# A nanobody against a Minwuia histidine phosphatase family protein

Target, a histidine phosphatase family protein from unclassified Minwuia (possibly one domain of it): MRITMLRHGRTAWNAERRIQGRTDIPLSDTGRQALEGLRLAPAQDAEVWISSPLTRATETARILSGSRPHTTDARLMEMNFGDWEGHTHADLIAADPAGMRRSEARGIHMRPPGGETPAEVATRLLDFLSSREESALVLVSHKGVIRAALARASGWDMTSDPPFAIKWHMAQTFLFDDGRLRIDRLNIPLVAA

Starting nanobody, numbered sequentially along the chain: QVQLQESGGGLVQPGGSLRLSCAASGLISPINFMSWYRQAPGKERELVATTLSDSDLTQYADSVKGRFTISRDNAKNTVSLQMNSLKPEDTAVYYCNLLGWPGGGRYDYWGQGTQVTVSS

This is the structural model for those sequences.
Amino acid sequence: MRITMLRHGRTAWNAERRIQGRTDIPLSDTGRQALEGLRLAPAQDAEVWISSPLTRATETARILSGSRPHTTDARLMEMNFGDWEGHTHADLIAADPAGMRRSEARGIHMRPPGGETPAEVATRLLDFLSSREESALVLVSHKGVIRAALARASGWDMTSDPPFAIKWHMAQTFLFDDGRLRIDRLNIPLVAA
Amino acid sequence: QVQLQESGGGLVQPGGSLRLSCAASGLISPINFMSWYRQAPGKERELVATTLSDSDLTQYADSVKGRFTISRDNAKNTVSLQMNSLKPEDTAVYYCNLLGWPGGGRYDYWGQGTQVTVSS
Repeated sequence: MRITMLRHGRTAWNAERRIQGRTDIPLSDTGRQALEGLRLAPAQDAEVWISSPLTRATETARILSGSRPHTTDARLMEMNFGDWEGHTHADLIAADPAGMRRSEARGIHMRPPGGETPAEVATRLLDFLSSREESALVLVSHKGVIRAALARASGWDMTSDPPFAIKWHMAQTFLFDDGRLRIDRLNIPLVAA
Repeated sequence: QVQLQESGGGLVQPGGSLRLSCAASGLISPINFMSWYRQAPGKERELVATTLSDSDLTQYADSVKGRFTISRDNAKNTVSLQMNSLKPEDTAVYYCNLLGWPGGGRYDYWGQGTQVTVSS
């Protein structure tokens, strides 16, 4: 199974660097405008589009699919950031520098109070993929979910920077076969409609 | 437990080519990154190119895109860097790196480096 993953467009909280998680922040006007007139290249497209049910993802799926039908699945929602939602990383570091260092050292097992770990996000993503039978999918999701996918596929434990870069406005592709996720291609530009 | 040996460095004129090779020996995790880094005098070590063992993933620093090609032989645990259209700015010690997380522990090995000098 080939999977194309797209991150949602920009929100007001992206501009403010505020952690969104499960908080349902919509696309900003500028974020919506930046997506209009863009589409996936044909090689990364598929008949089946599935998005996170969070508004920023459903709106992104509607725009980038050219208003084709798409469904939602809760297993594609952003990582639950619990008590960190609404705050910036800078505010959290300023409030508790030692605690934030300890959290970062846990990598894929880091848990915001009341939230999820990246390892748990990867588990629910793989559960979703295992339930599907399509040869190709387009998924509109979130940075936390794509990061969890990258970690699961590469073995990266998130305790340090990985030896690759992601352009979050571009498409990332994966292969999923026999319960195993692999990275296919990274940083594939969107094209003009 | 793992040793990395670089080879293929040397002196070359601007516009020339070199091919670096890195052989990994010892117990190698099946999922890993093999990468080339470089460090010029007075500068920080920088990532040049990277590969993933179970993927066609390759990435390059912007300064080398279109000129350098990384390739990998998983059966021999060998990575190569074909360096074309070399510039004086490419002069550095080039290091091979093997990075992975088998069983949850960090697995980070470095070669001793090979000198590349681009000079007229």

All structures and effects on binding here are computed, and none has been tested by experiment.

## The contacts around target S154 and P163

The first variant changes the starting nanobody, our initial template, by F33W+L52P. F33 in CDR1 rests against target S154, P163 and F164, while L52 in CDR2 meets target S154 and I183. The variant ranks far worse, and the model cannot place it reliably. Tryptophan may be too bulky, or proline may distort CDR2.

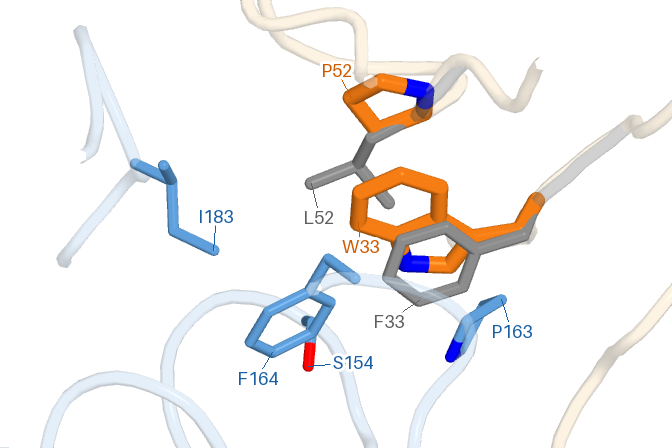
F33W+L52P near target S154, P163, F164 and I183, with old side chains gray, new ones orange and target residues blue. These views use one predicted model apiece and draw its polar contacts as dashes; the discussion ignores those that don't recur across predictions.

F33L+W101L replaces two aromatic side chains. Besides F33, it removes W101 of CDR3, which lies along target G155, W156 and D157 and hydrogen-bonds to D157. Binding is predicted to weaken greatly, with no dependable placement. Leucine is still hydrophobic, but probably cannot cover the surface these rings do.

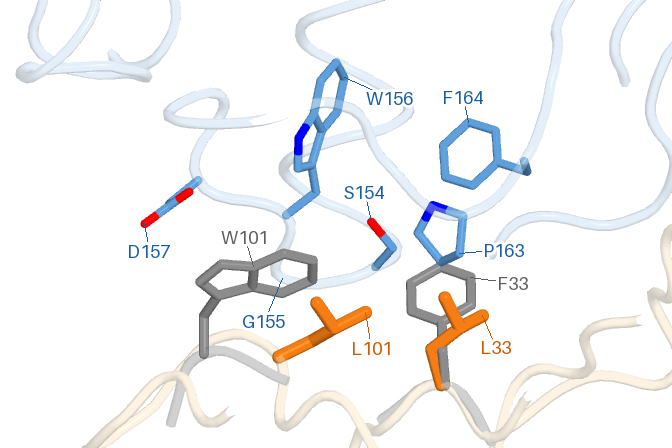
F33L+W101L near target S154, W156, D157 and P163.

In Q59M+L99F, the outgoing Q59 of CDR2 touches target F164 and A165 and hydrogen-bonds to the A165 backbone; L99 of CDR3 leans on target P163. By the model, this variant is far less likely to bind, and its position is uncertain. Methionine lacks glutamine's hydrogen-bonding amide, and phenylalanine may crowd P163.

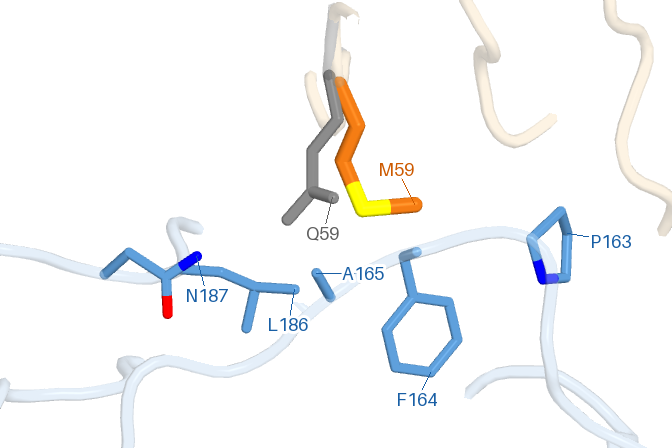
Q59M near target F164 and A165.

## CDR2 and the target strand around I183

F33W+D54I pairs the larger ring at 33 with replacement of D54, which forms a salt bridge with target R180 and a backbone hydrogen bond to R182. The pair is computed to be strongly unfavorable, and no clear complex emerges. Isoleucine cannot form the salt bridge, though F33W, shared with the first variant, could also be responsible.

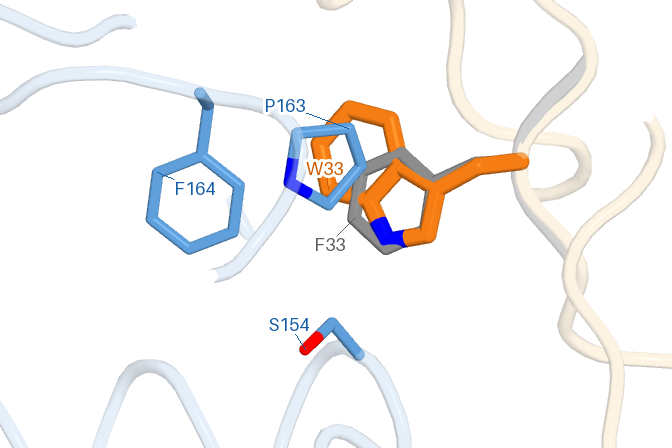
F33W near target S154, P163 and F164.

D54Q+S55F alters both that aspartate and S55, whose hydroxyl bonds to the backbone of target I183. The result is far inferior by the score, without a trustworthy pose. Losing the negative charge and putting a large ring close to the target backbone are both plausible causes.

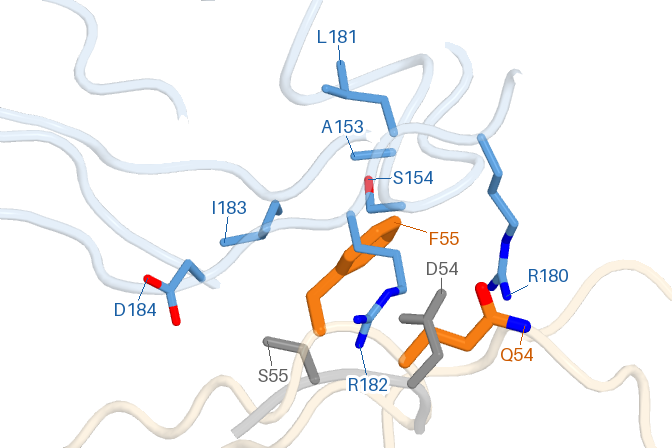
D54Q+S55F near target R180, R182 and I183.

S55G+D56P replaces the same serine along with D56, which has no steady target contact. This variant ranks better and becomes the template. G55 only grazes target R182 and I183, but P56 settles against target D184, and binder L57 takes over the I183 contact from L52. Glycine's flexibility beside proline's rigidity may shape a better-fitting turn, outweighing the lost hydrogen bond.

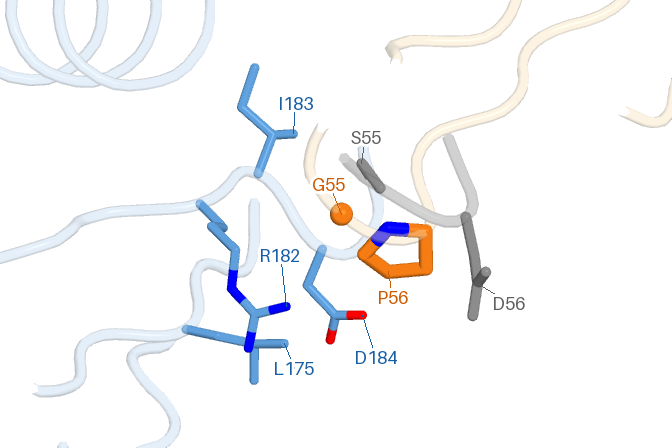
S55G+D56P near target L175, R182, I183 and D184.

## CDR1 and its neighboring loops

F33L+G55S shrinks the ring lying on target S154, P163 and F164 and restores serine where G55 grazes the strand. Predicted binding is much weaker. The nanobody is modeled in a different pose, with L33 against target A74 and S55 just brushing M77. Serine suited the original pose in the starting design, so suspicion falls on F33L, though serine beside P56 may behave differently.

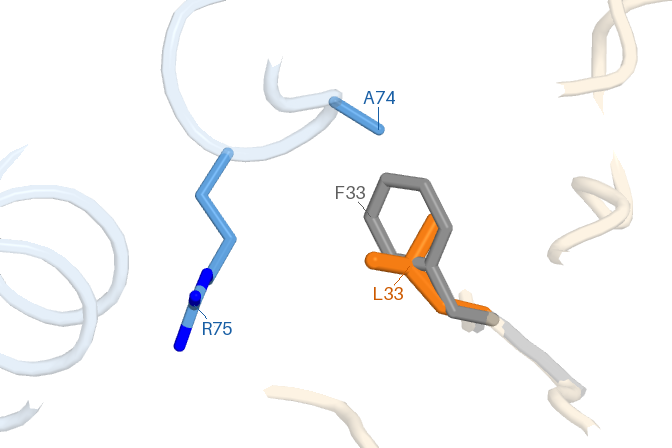
F33L near target A74 and R75.

S35Y+G104R enlarges two small residues: S35 of CDR1 lightly touches target P163, and G104 of CDR3 skims target D157. The variant ranks far worse and finds no convincing placement. Arginine could in principle pair with D157, but there may be too little room for one or both new side chains.

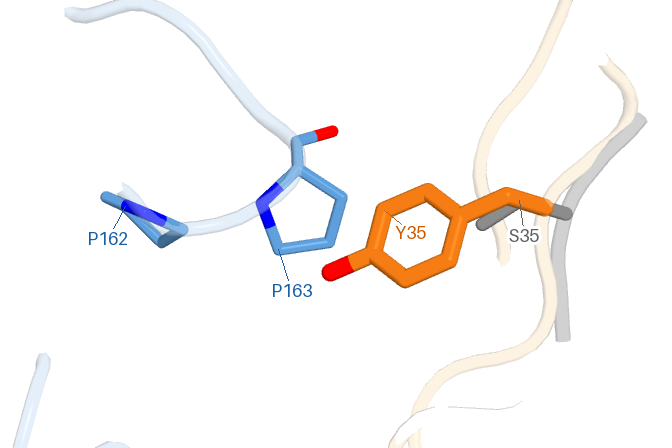
S35Y near target P162 and P163.

F33L+L52R changes F33 again, together with L52, which in this template meets only target S154. The model judges it much less likely to bind and leaves the pose unresolved. Arginine may bring charge into a largely nonpolar patch, although every variant with L33 has fared poorly whatever its partner.

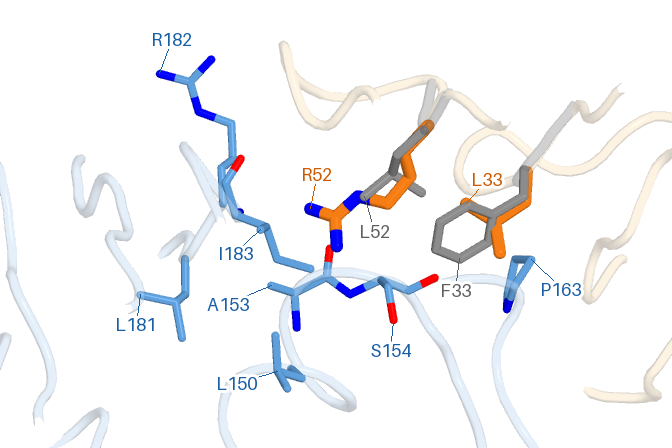
F33L+L52R near target S154, P163 and I183.

## The CDR2 turn and the rim of the interface

S35R+D54G replaces the serine near target P163 and the aspartate that pairs with target R180 and rests on R182. It is computed to be unfavorable. R35 only brushes P163, G54 keeps a faint contact with R182, and binder W101 now reaches P163. The lost salt bridge is the likeliest cost, but the pose survives without it.

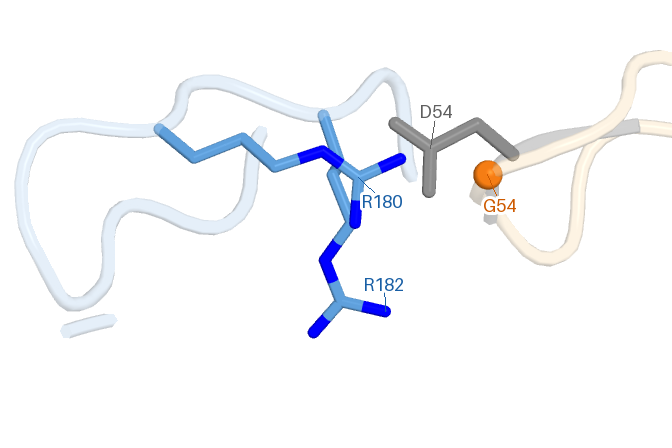
D54G near target R180 and R182.

P56Y+W101S exchanges the proline on target D184 and the tryptophan along target G155 to D157. Binding is predicted to weaken sharply, and the complex becomes uncertain. Serine gives up the tryptophan's broad surface, while tyrosine may disturb the CDR2 turn.

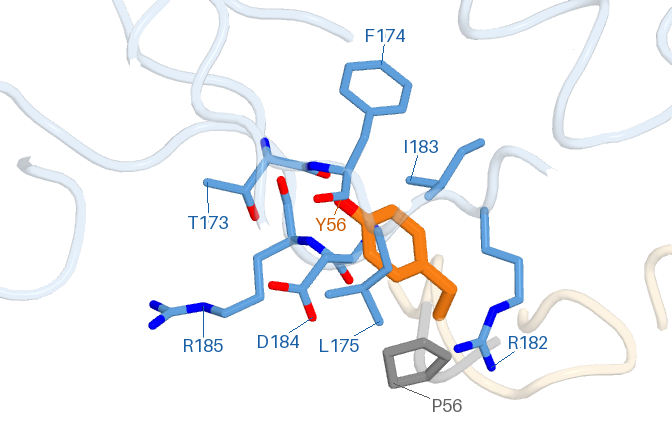
P56Y near target L175, I183 and D184.

D54E+L57G lengthens the acid facing target R180 and removes the leucine covering target I183 and L186. This is far inferior by the score, with no reliable pose. Glutamate keeps the charge, so stripping the hydrophobic side chain seems the likelier cause, though the longer acid may also fit poorly.

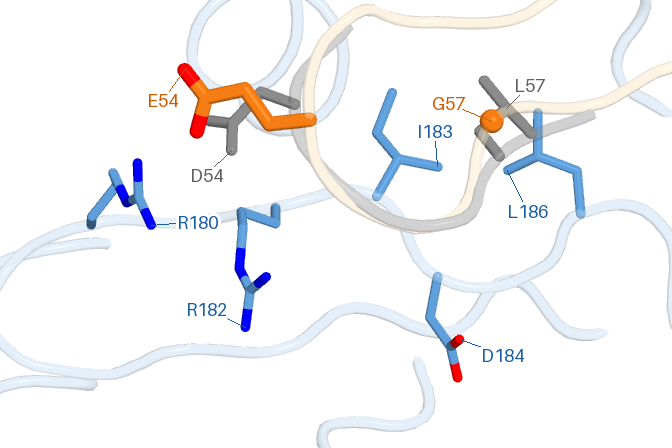
D54E+L57G near target R180, I183 and L186.

S29P+L57F changes that leucine again, along with S29 of CDR1, which has no steady target contact. The model finds it more likely to bind, and it becomes the template. F57 keeps target I183 and L186 and adds F164, while binder L52 regains I183. The ring probably fills this hydrophobic patch more fully. P29 makes no steady contact, but might help by stiffening its loop.

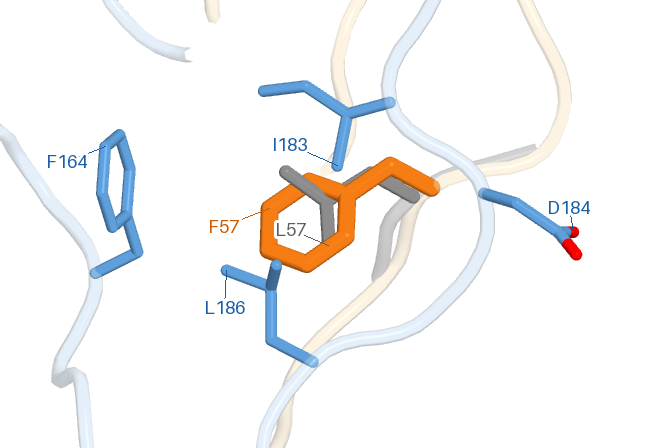
L57F near target F164, I183 and L186.

## The target helix and the nearby hydrophobic patch

In I31R+P102A, I31 of CDR1 starts against target S154, and P102 of CDR3 has no lasting target contact. The pair is predicted to strengthen binding and is carried forward. R31 keeps S154 and hydrogen-bonds to the backbone of target R152, while A102 stays clear of the target. Arginine likely suits the exposed carbonyls at this helix end, though A102 may contribute indirectly.

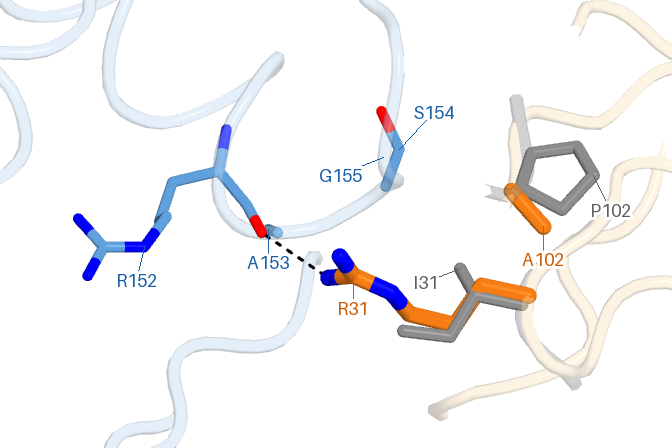
I31R+P102A near target R152 and S154.

R31I+P56G removes that arginine and the proline, which now touches both L175 and D184 of the target. The variant ranks far worse and cannot be placed with confidence. Earlier templates tolerated I31, which points toward P56G: consecutive glycines at 55 and 56 may leave the turn too loose.

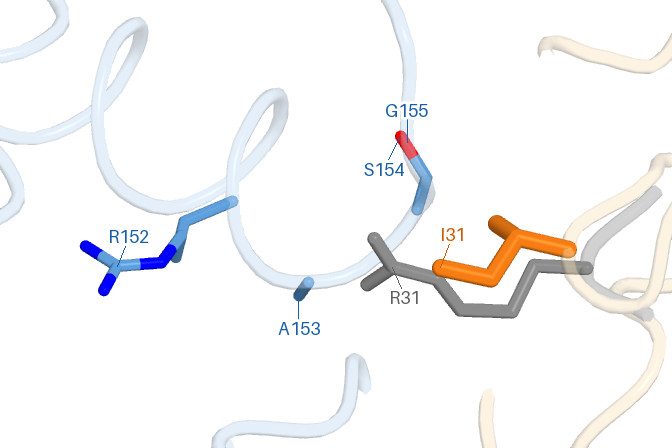
R31I near target R152 and S154.

F33T+F57Q makes two aromatic positions polar, one facing target S154, P163 and F164, the other target F164, I183 and L186. It is computed to be highly unfavorable, with no settled pose. Neither replacement is likely to cover these nonpolar surfaces well.

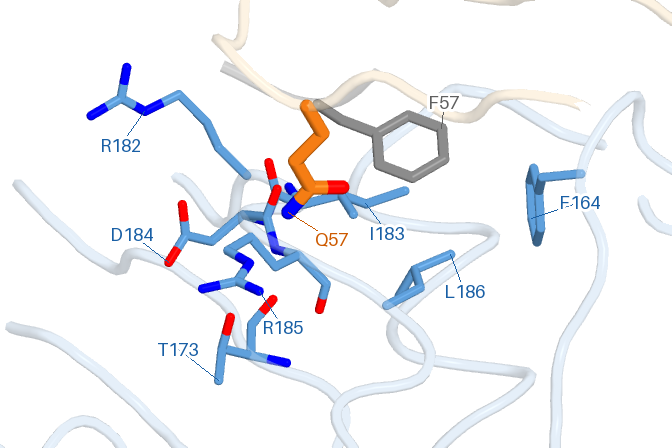
F57Q near target F164, I183 and L186.

L52V+F57L trims the leucine on target S154 and I183 and the ring on target F164, I183 and L186. The variant is inferior by the score. V52 has no steady contact, and L57 retains I183 and L186 but loses F164. Reduced hydrophobic coverage is a reasonable explanation.

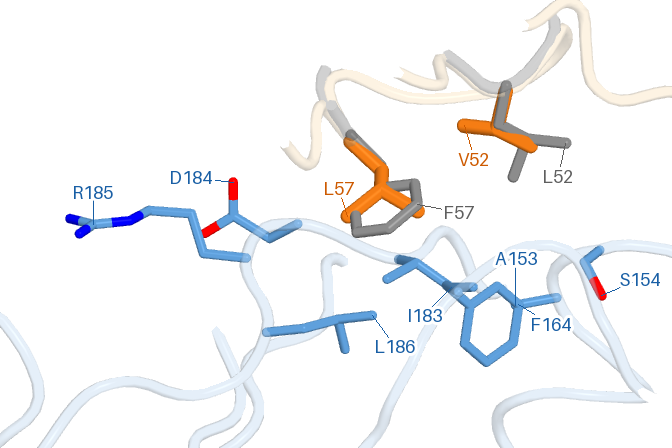
L52V+F57L near target S154, F164, I183 and L186.

L52V+G100A trims the same leucine and adds a methyl group at G100 of CDR3, which has no steady target contact. It is superior by the score and becomes the template. V52 just grazes target S154, and A100 has no steady contact. However, binder W101 gains target P162 and moves its hydrogen bond from D157 to S160, and binder D54 lies more closely against target R180. Alanine may steady CDR3 and so reposition W101. Since V52 is tolerated here, F57L looks the likelier cost in the preceding variant.

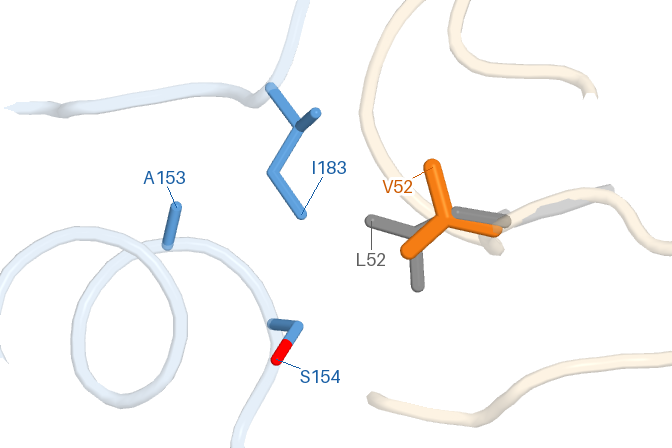
L52V near target A153, S154 and I183.

## What this target wants from a binder

The best design carries S29P+I31R+L52V+S55G+D56P+L57F+G100A+P102A. It ranks far better than the starting nanobody, and its interface is predicted with confidence.

Final sequence: QVQLQESGGGLVQPGGSLRLSCAASGLIPPRNFMSWYRQAPGKERELVATTVSDGPFTQYADSVKGRFTISRDNAKNTVSLQMNSLKPEDTAVYYCNLLAWAGGGRYDYWGQGTQVTVSS

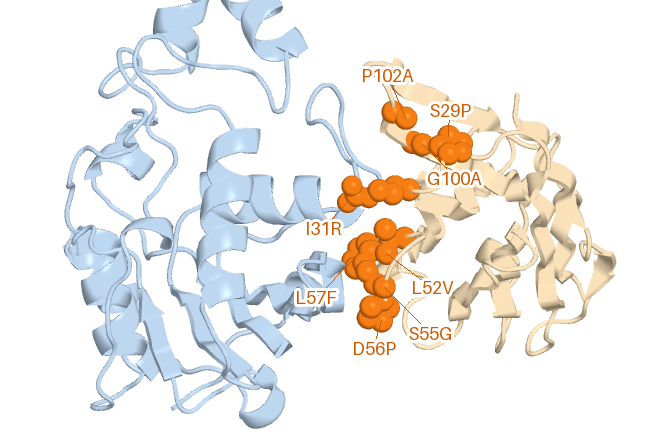
The final complex, with the target pale blue, the binder pale orange and side chains that differ from the start as orange spheres.

The predictions favor a hydrophobic center. Binder F33, L47, T50 and L99 surround target P163, F33 and F57 meet target F164, and F57 extends over I183 and L186. W101 supplies a broad ring against target W156, D157 and P162.

Around that center, they favor well-placed polar groups: binder D54 paired with target R180, R31 and Q59 bonding to the target backbone at R152 and A165, and W101 and R106 bonding to target S160. The G55 and P56 turn suits the strand, with proline against target L175 and D184, while position 52 can be as small as valine.

The predictions argue against replacing F33 or W101, shrinking position 57, giving up P56 or the charge at 54, and adding bulk at 35. Because every variant combines two changes, these preferences are inferences, best supported where they recur with different partners, as at F33.